Side-chain variants of a minibinder against a Clostridium sigma-70 region 4 family protein

The target is a sigma-70, region 4 family protein from Clostridium, or possibly one domain of it: MNNNLYELLRKGKNRDSKCILEIINKFNPLIRKYSNLLSYDDAEQDLIVSLIEIVYKLPLSTISNKSPDKYIVSYIHFSLKNKYIYLSKKQSLLLKQNDELNLTICEDPIMPYDLYNSIFIKDLLSQVTELQKNILILKFIQNYSETEISNILDISRQSVNRAKNRALVTLRRYLSA

The starting design is a 68-residue minibinder: LKRLRRLIEFFKDLMFSYYEEYMSIVENNPDDDEDARAAAEEADRRGALAFNIYRLLRAAYAAGKGNQ

Computed backbone of the complex, before any changes:
């Protein structure tokens, strides 16, 4: 087969529906895997929509000149995995709607052979307030939208956005020192 | 910003390395090999963490440009 995944992505970002379909077909096995795990009626359609959104949002400027197709494949792979995790959590929340809509935010396990990356992320998150930490975890680790975070934390979307931006500035300063 | 750029590149490369590990296990082992499946899922989890850290670091890098 060809090594034109970069061109498929570029054309798909410009609304070429044939290129978008070809990308969907390349990821169809992963879409089926996650659709089966989610088990609700529209899961496959939700994953296809998510893949299209990933294509539109993937920043072309981050793609490696040495191995562009490998970066695109891995980026889409992990983006779709994050979307699967998001949909799974959203489905679980809907099933508990008569209970409190509380989430356990601090569920990150510290695994022995990934300890140094876990120490790094814990140090980074220790530089911000508890509210800011929760927002960063929900946004970047658990892939919730700011609107969804506002509903989970019961604060305005504007407050979520302001807290997120302040936290990111703090992290930029910490990591640039 | 040099340190932050180096961290961004490090986690980008780490994500890619875990993706290659995941694919290697999946491609070289039968689907019913429980140990291989567990190892592949662990590589997938580690790759996802590296990717998420990468995204967080890029957001922090962008935050100082006078934007919100």
């Amino acid at each position: 087969m060809n090594n034109n995944l970069y061109e498929l992505l570029r054309k798909g970002k410009n609304r070429d529906s044939k290129c978008i379909l070809e990308i969907i077909n390349k990821f169809n096995p992963l879409i089926r895997k996650y659709s089966n795990l989610l088990s609700y009626d529209d899961a496959e359609q939700d994953l296809i929509v998510s893949l299209i959104e990933i294509v539109y949002k993937l920043p072309l400027s981050t793609i490696s000149n040495k191995s562009p197709d490998k970066y695109i494949v891995s980026y889409i792979h992990f983006s779709l995995k994050n979307k699967y995790i998001y949909l799974s959590k959203k489905q679980s929340l809907l099933l508990k709607q008569n209970d409190e809509l509380n989430l356990t935010i601090c569920e990150d396990p510290i695994m022995p052979y990934d300890l140094y990356n876990s120490i790094f992320i814990k140090d980074l998150l220790s530089q911000v307030t508890e509210l800011q930490k929760n927002i960063l975890i929900l946004k970047f680790i658990q892939n919730y939208s700011e609107t969804e975070i506002s509903n989970i934390l019961d604060i305005s979307r504007q407050s979520v956005n302001r807290a997120k931006n302040r936290a990111l500035v703090t992290l930029r300063r910490y990591l640039s020192a | 910003l040099k340190r932050l750029r180096r961290l961004i590149e490090f986690f980008k490369d780490l994500m890619f390395s875990y993706y290659e590990e995941y694919m290697s296990i999946v491609e070289n082992n039968p689907d019913d090999d429980e140990d291989a499946r567990a190892a592949a899922e662990e590589a997938d989890r580690r790759g996802a963490l590296a990717f998420n850290i990468y995204r967080l670091l890029r957001a922090a890098y962008a935050a100082g440009k006078g934007n919100q």

The site is mostly helical. Binder helix 1 lies against target Phe120, Leu175 and the stretch from Lys70 to Phe78. Helix 2 runs from target Lys33 and Lys81, past Phe78, to a hydrophobic patch around Phe140 and Leu168. All structures and binding effects here are computed, and none of the binders has been made or assayed. Each variant is compared with the template, the best design up to that point.

Mutating binder Asn52 to Lys leaves predicted binding about the same. This helix 2 residue gives up a hydrogen bond to target Asn82 and contact with Phe140, and instead rests against Ile141 and bonds to its backbone. Binder Arg55 also loses its bond to the target Phe140 backbone. The gains and losses appear to cancel, and Asn52 stays.

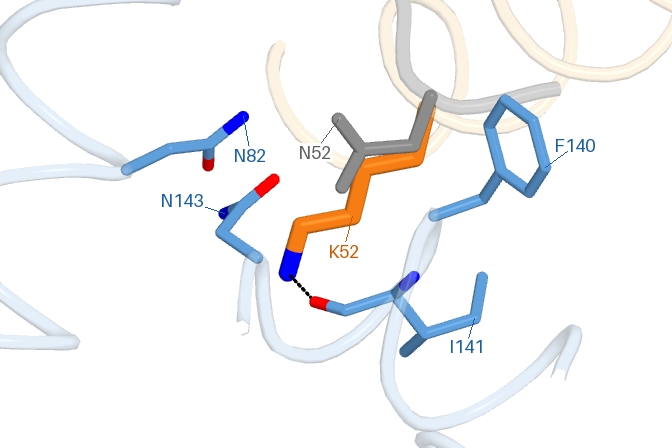
Binder Asn52 (gray, old side chain) to Lys (orange, new side chain), with target Asn82, Phe140 and Ile141 in blue. Each close-up shows one of several predicted models, with close polar atoms joined by dashes; a bond that most other predictions lack is treated as absent in the text.

Leu49 to Phe, in binder helix 2, is predicted to improve binding. The leucine only grazes target Asp114, whereas the ring reaches Pro112 and Ile121. Covering this nonpolar surface probably outweighs the loss of contact between binder Ile53 and target Phe120. This variant becomes the template.

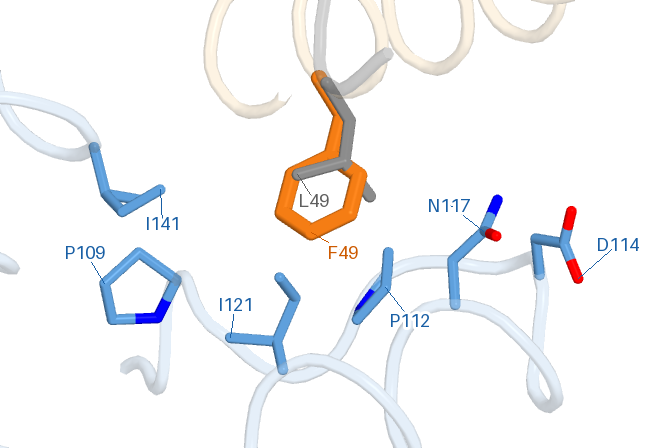
Binder Leu49 to Phe, with target Pro112, Asp114 and Ile121.

Changing binder Phe51 to Met has little predicted effect. Both side chains extend from helix 2 to target Tyr75, Phe78 and Ser79, suggesting that a flexible hydrophobic chain can stand in for the ring. Several neighboring contacts rearrange without net benefit, and the template keeps Phe51.

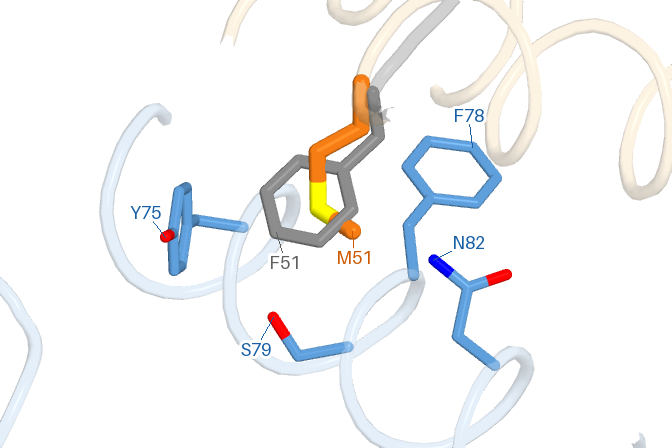
Binder Phe51 to Met, beside target Tyr75, Phe78 and Ser79.

The helix 2 mutation Tyr54 to Thr is predicted to be neutral. The tyrosine hydrogen-bonds to target Tyr71, while the shorter threonine makes no lasting contact. That bond seems dispensable, perhaps because water can replace it, but the mutation is not adopted.

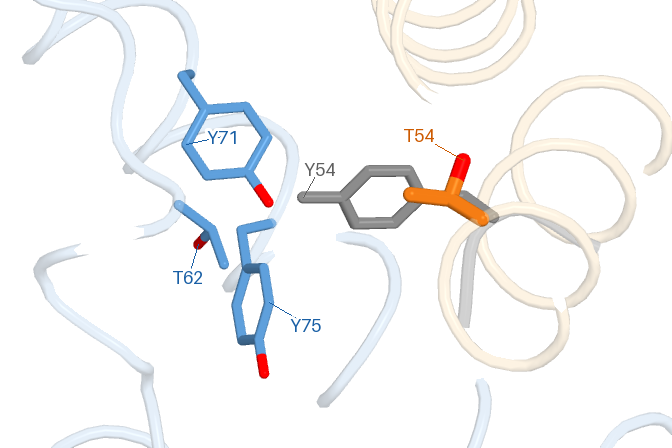
Binder Tyr54 to Thr, with target Thr62, Tyr71 and Tyr75.

Lengthening binder Asp44 to Glu hardly alters modelled binding. From helix 2, either acid forms a salt bridge with target Lys81 and a hydrogen bond with His77, and glutamate also reaches Lys33 and Tyr34. The cost of ordering and desolvating the longer chain may offset these additions. Asp44 remains.

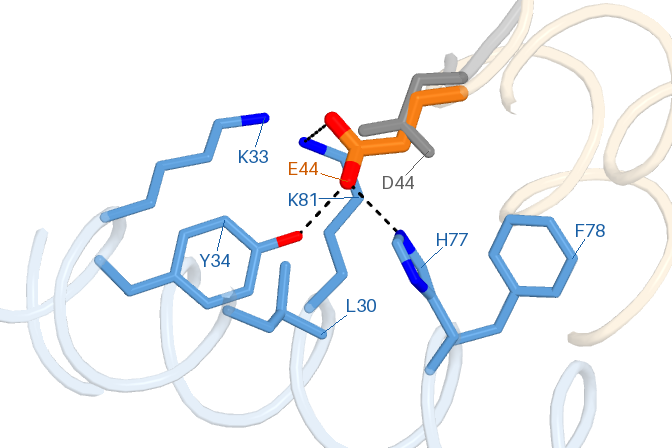
Binder Asp44 to Glu, among target Lys33, Tyr34, His77 and Lys81.

Together, Gly47 to Phe in binder helix 2 and Gly66 to Gln in the terminal loop are predicted to impair binding severely. Gly47 sits at the edge of contact with target Phe78. In the variant the binder shifts, Phe47 lies against target Leu21 and Ile52, and helix 1 loses packing on target Tyr71 and Phe78. Position 66 has no stable contact in either form. A lack of room for the ring is the likely cause, although neither mutation is examined alone. Both are discarded.

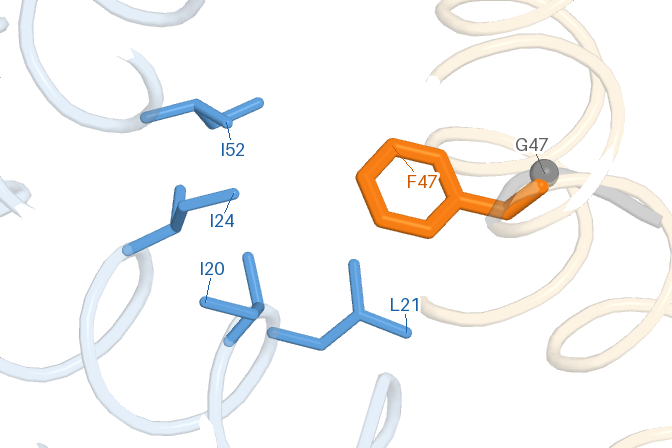
Binder Gly47 to Phe, with the old binder overlaid on the new pose, near target Leu21 and Ile52.

Pairing Leu7 to Ile in binder helix 1 with Glu41 to Asn in helix 2 gives no clear change in predicted binding. Leucine rests on target Phe120, whereas isoleucine only brushes it and Leu175. Asparagine loses the marginal contact that glutamate has with target Lys33 and Lys81. Neither original side chain appears essential, and the template is unchanged.

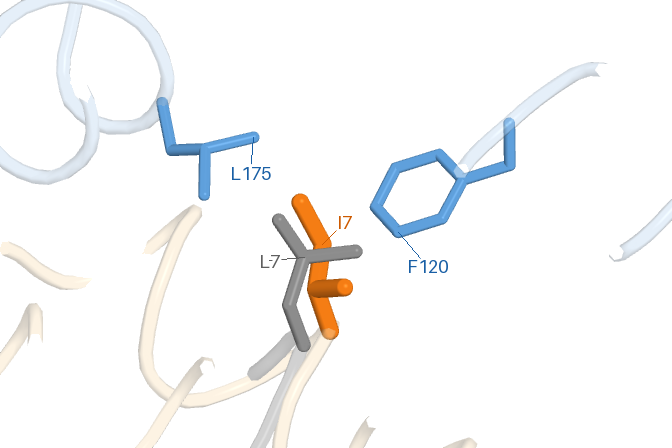
Binder Leu7 to Ile, with target Phe120 and Leu175.

A variant combining binder Leu7 to Ala and Arg45 to Asp is predicted to improve binding. Alanine still meets target Phe120 despite its size. On helix 2, Arg45 lies against target Tyr113 and hydrogen-bonds to it, while Asp45 instead forms a salt bridge with Lys81. Binder Glu41 also pairs with that lysine, and target Tyr71 gains packing from binder Tyr54 while losing it from Met15. Swapping a positive charge for a negative one near a lysine plausibly helps, but the two mutations cannot be credited separately. Both enter the template.

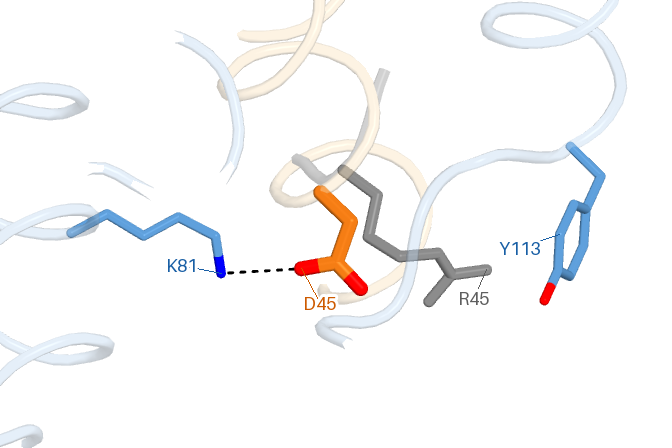
Binder Arg45 to Asp, with target Lys81 and Tyr113.

Predicted binding holds steady on mutating binder Tyr61 to Glu. This helix 2 position bonds to target Arg172 through its backbone in both cases, which may explain why the side chain matters little. The new acid forms no salt bridge with the arginine, and Tyr61 is retained.

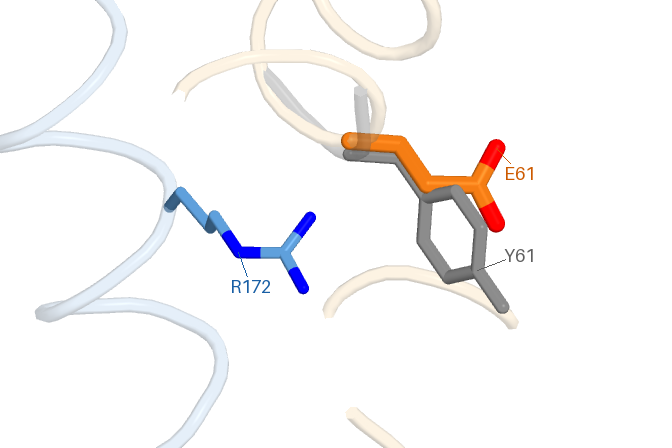
Binder Tyr61 to Glu, beside target Arg172.

Arg3 to Lys, early in binder helix 1, is predicted neither to improve nor to impair binding. Lysine keeps the contact with target Leu175 but drops the salt bridge to Asp123, so that charge pair probably contributes little. Arg3 stays.

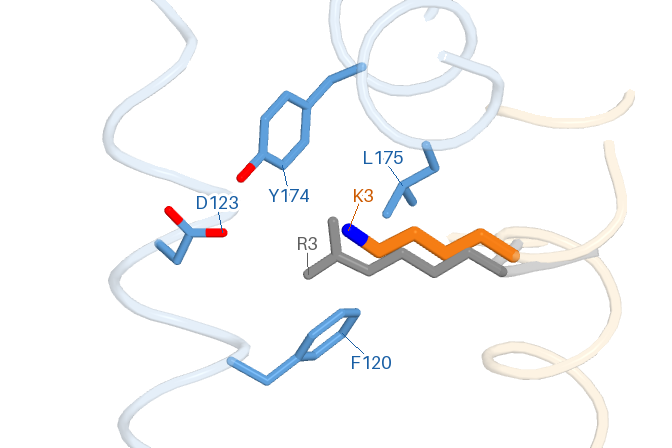
Binder Arg3 to Lys, with target Asp123 and Leu175.

Trimming binder Tyr18 to Ala makes little difference to computed binding. The helix 1 tyrosine only skims target Leu115, and alanine makes no persistent contact. Binder Ala48 and Phe49 also lose their respective contacts with target Phe78 and Pro112, at no evident cost. The template keeps Tyr18.

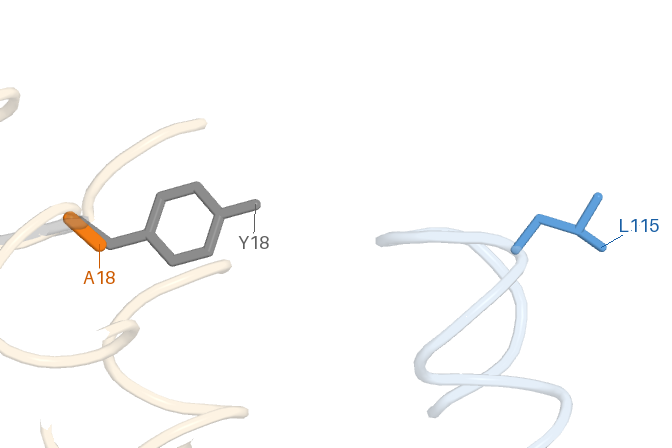
Binder Tyr18 to Ala, near target Leu115.

With Leu56 to Ala in binder helix 2, binding is expected to stay much the same. Leucine touches target Leu136 and Phe140, while alanine reaches only Phe140, and binder Arg55 loses a hydrogen bond to target Asn143. Removing hydrophobic packing usually carries a penalty, and the contacts do not explain its absence here. Leu56 is kept.

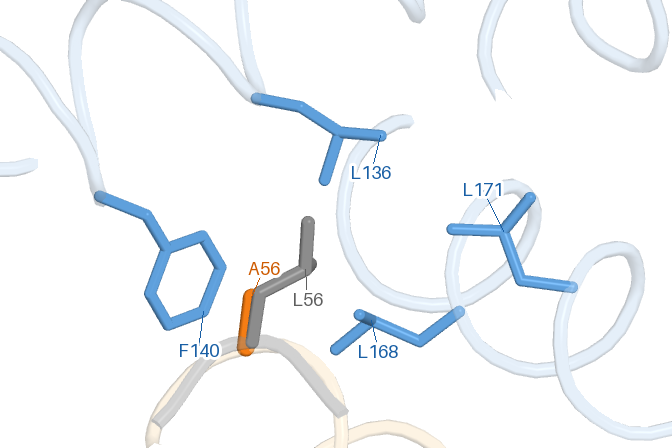
Binder Leu56 to Ala, with target Leu136, Phe140, Leu168 and Leu171.

At the binder's N-terminus, Leu1 to Met produces no appreciable change in predicted binding. Both residues lie along target Arg172 and presumably offer it similar nonpolar surface. Binder Met15 regains contact with target Tyr71, but the variant does not replace the template.

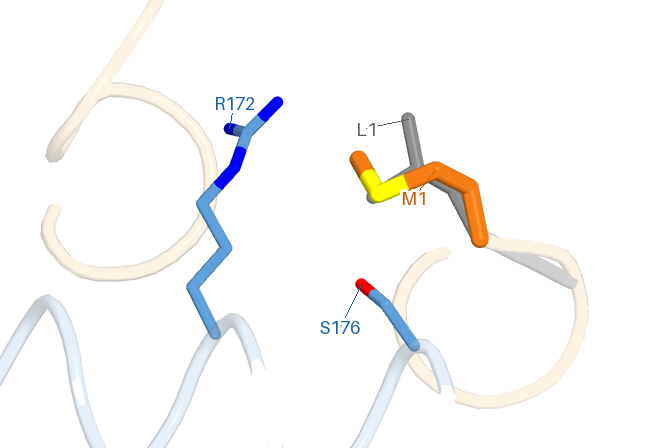
Binder Leu1 to Met, with target Arg172 and Ser176.

Mutation of binder Phe16 to Ile is predicted to improve binding. The helix 1 phenylalanine spans target Lys70, Tyr71 and Ser74. Isoleucine keeps the first two, while the adjacent binder Met15 now settles against target Tyr71 and Ser74. The smaller side chain may let this turn of helix fit more closely, outweighing a lost salt bridge between binder Glu41 and target Lys81. Ile16 is carried forward.

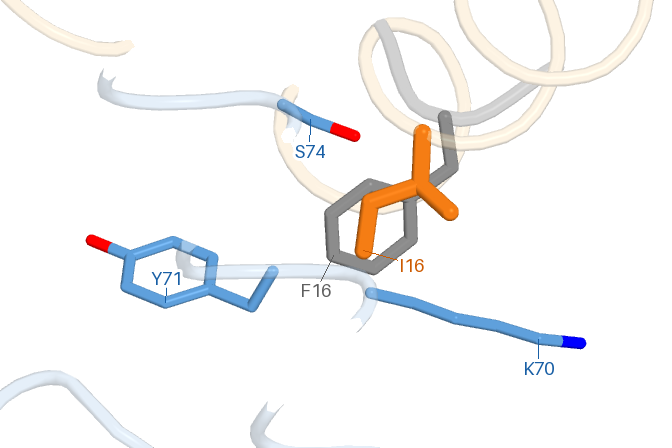
Binder Phe16 to Ile, against target Lys70, Tyr71 and Ser74.

Phe10 to Leu, also in binder helix 1, leaves modelled binding essentially unchanged. The ring makes only glancing contact with target Asn117 and leucine makes none that persists, so there seems to be little to lose. Phe10 remains.

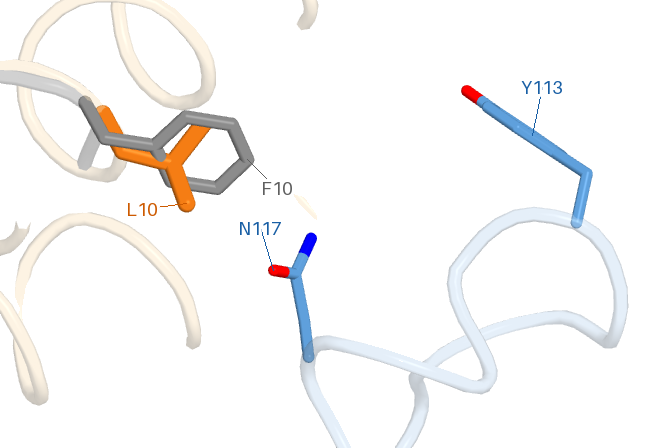
Binder Phe10 to Leu, with target Tyr113 and Asn117.

Converting binder Ile53 to Leu is likewise predicted to be neutral. Both isomers reach from helix 2 to target Ile121, suggesting that this contact is insensitive to where the side chain branches. Ile53 is retained.

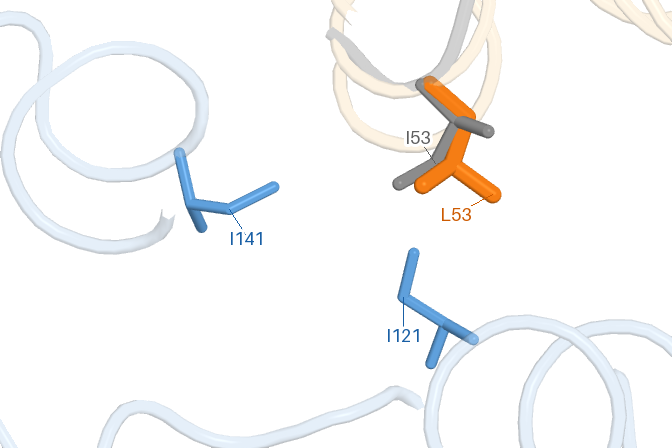
Binder Ile53 to Leu, with target Ile121 and Ile141.

The best design carries Leu7 to Ala, Phe16 to Ile, Arg45 to Asp and Leu49 to Phe. It is predicted to bind far better than the starting design, and its interface is modelled with confidence. Its sequence is: LKRLRRAIEFFKDLMISYYEEYMSIVENNPDDDEDARAAAEEADDRGAFAFNIYRLLRAAYAAGKGNQ

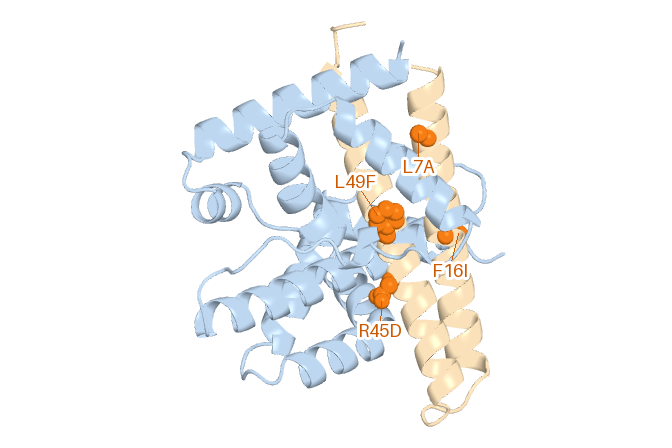
The whole final complex, with the target in pale blue, the binder in pale orange and side chains that differ from the start as orange spheres.

Overall, the predictions favor a binder that covers the target's Lys70 to Ser79 stretch with well-fitted hydrophobic and aromatic side chains, here Met15, Ile16, Tyr19 and Phe51. Isoleucine is preferred to phenylalanine at binder position 16, and methionine serves about as well as the ring at 51. Binder Leu4 and Phe11 cover target Leu175 and Phe120, while binder Leu56, Ala59 and Ala63 line the patch around target Phe140 and Leu168, with alanine sufficient at 56. Phenylalanine is favored over leucine at binder position 49, although its contacts with target Pro112 and Ile121 are not evident in the final model.

Near target Lys33 and Lys81, the favored design presents the acids Glu41, Asp44 and Asp45, with the benefit of Asp45 seen only alongside binder Ala7. The predictions argue against bulk at binder position 47, next to target Phe78, though that evidence also comes from a paired mutation. They show little return from extra polar contacts at binder position 44, or from the substitutions examined at positions 1, 3, 10, 18, 52, 53, 54 and 61.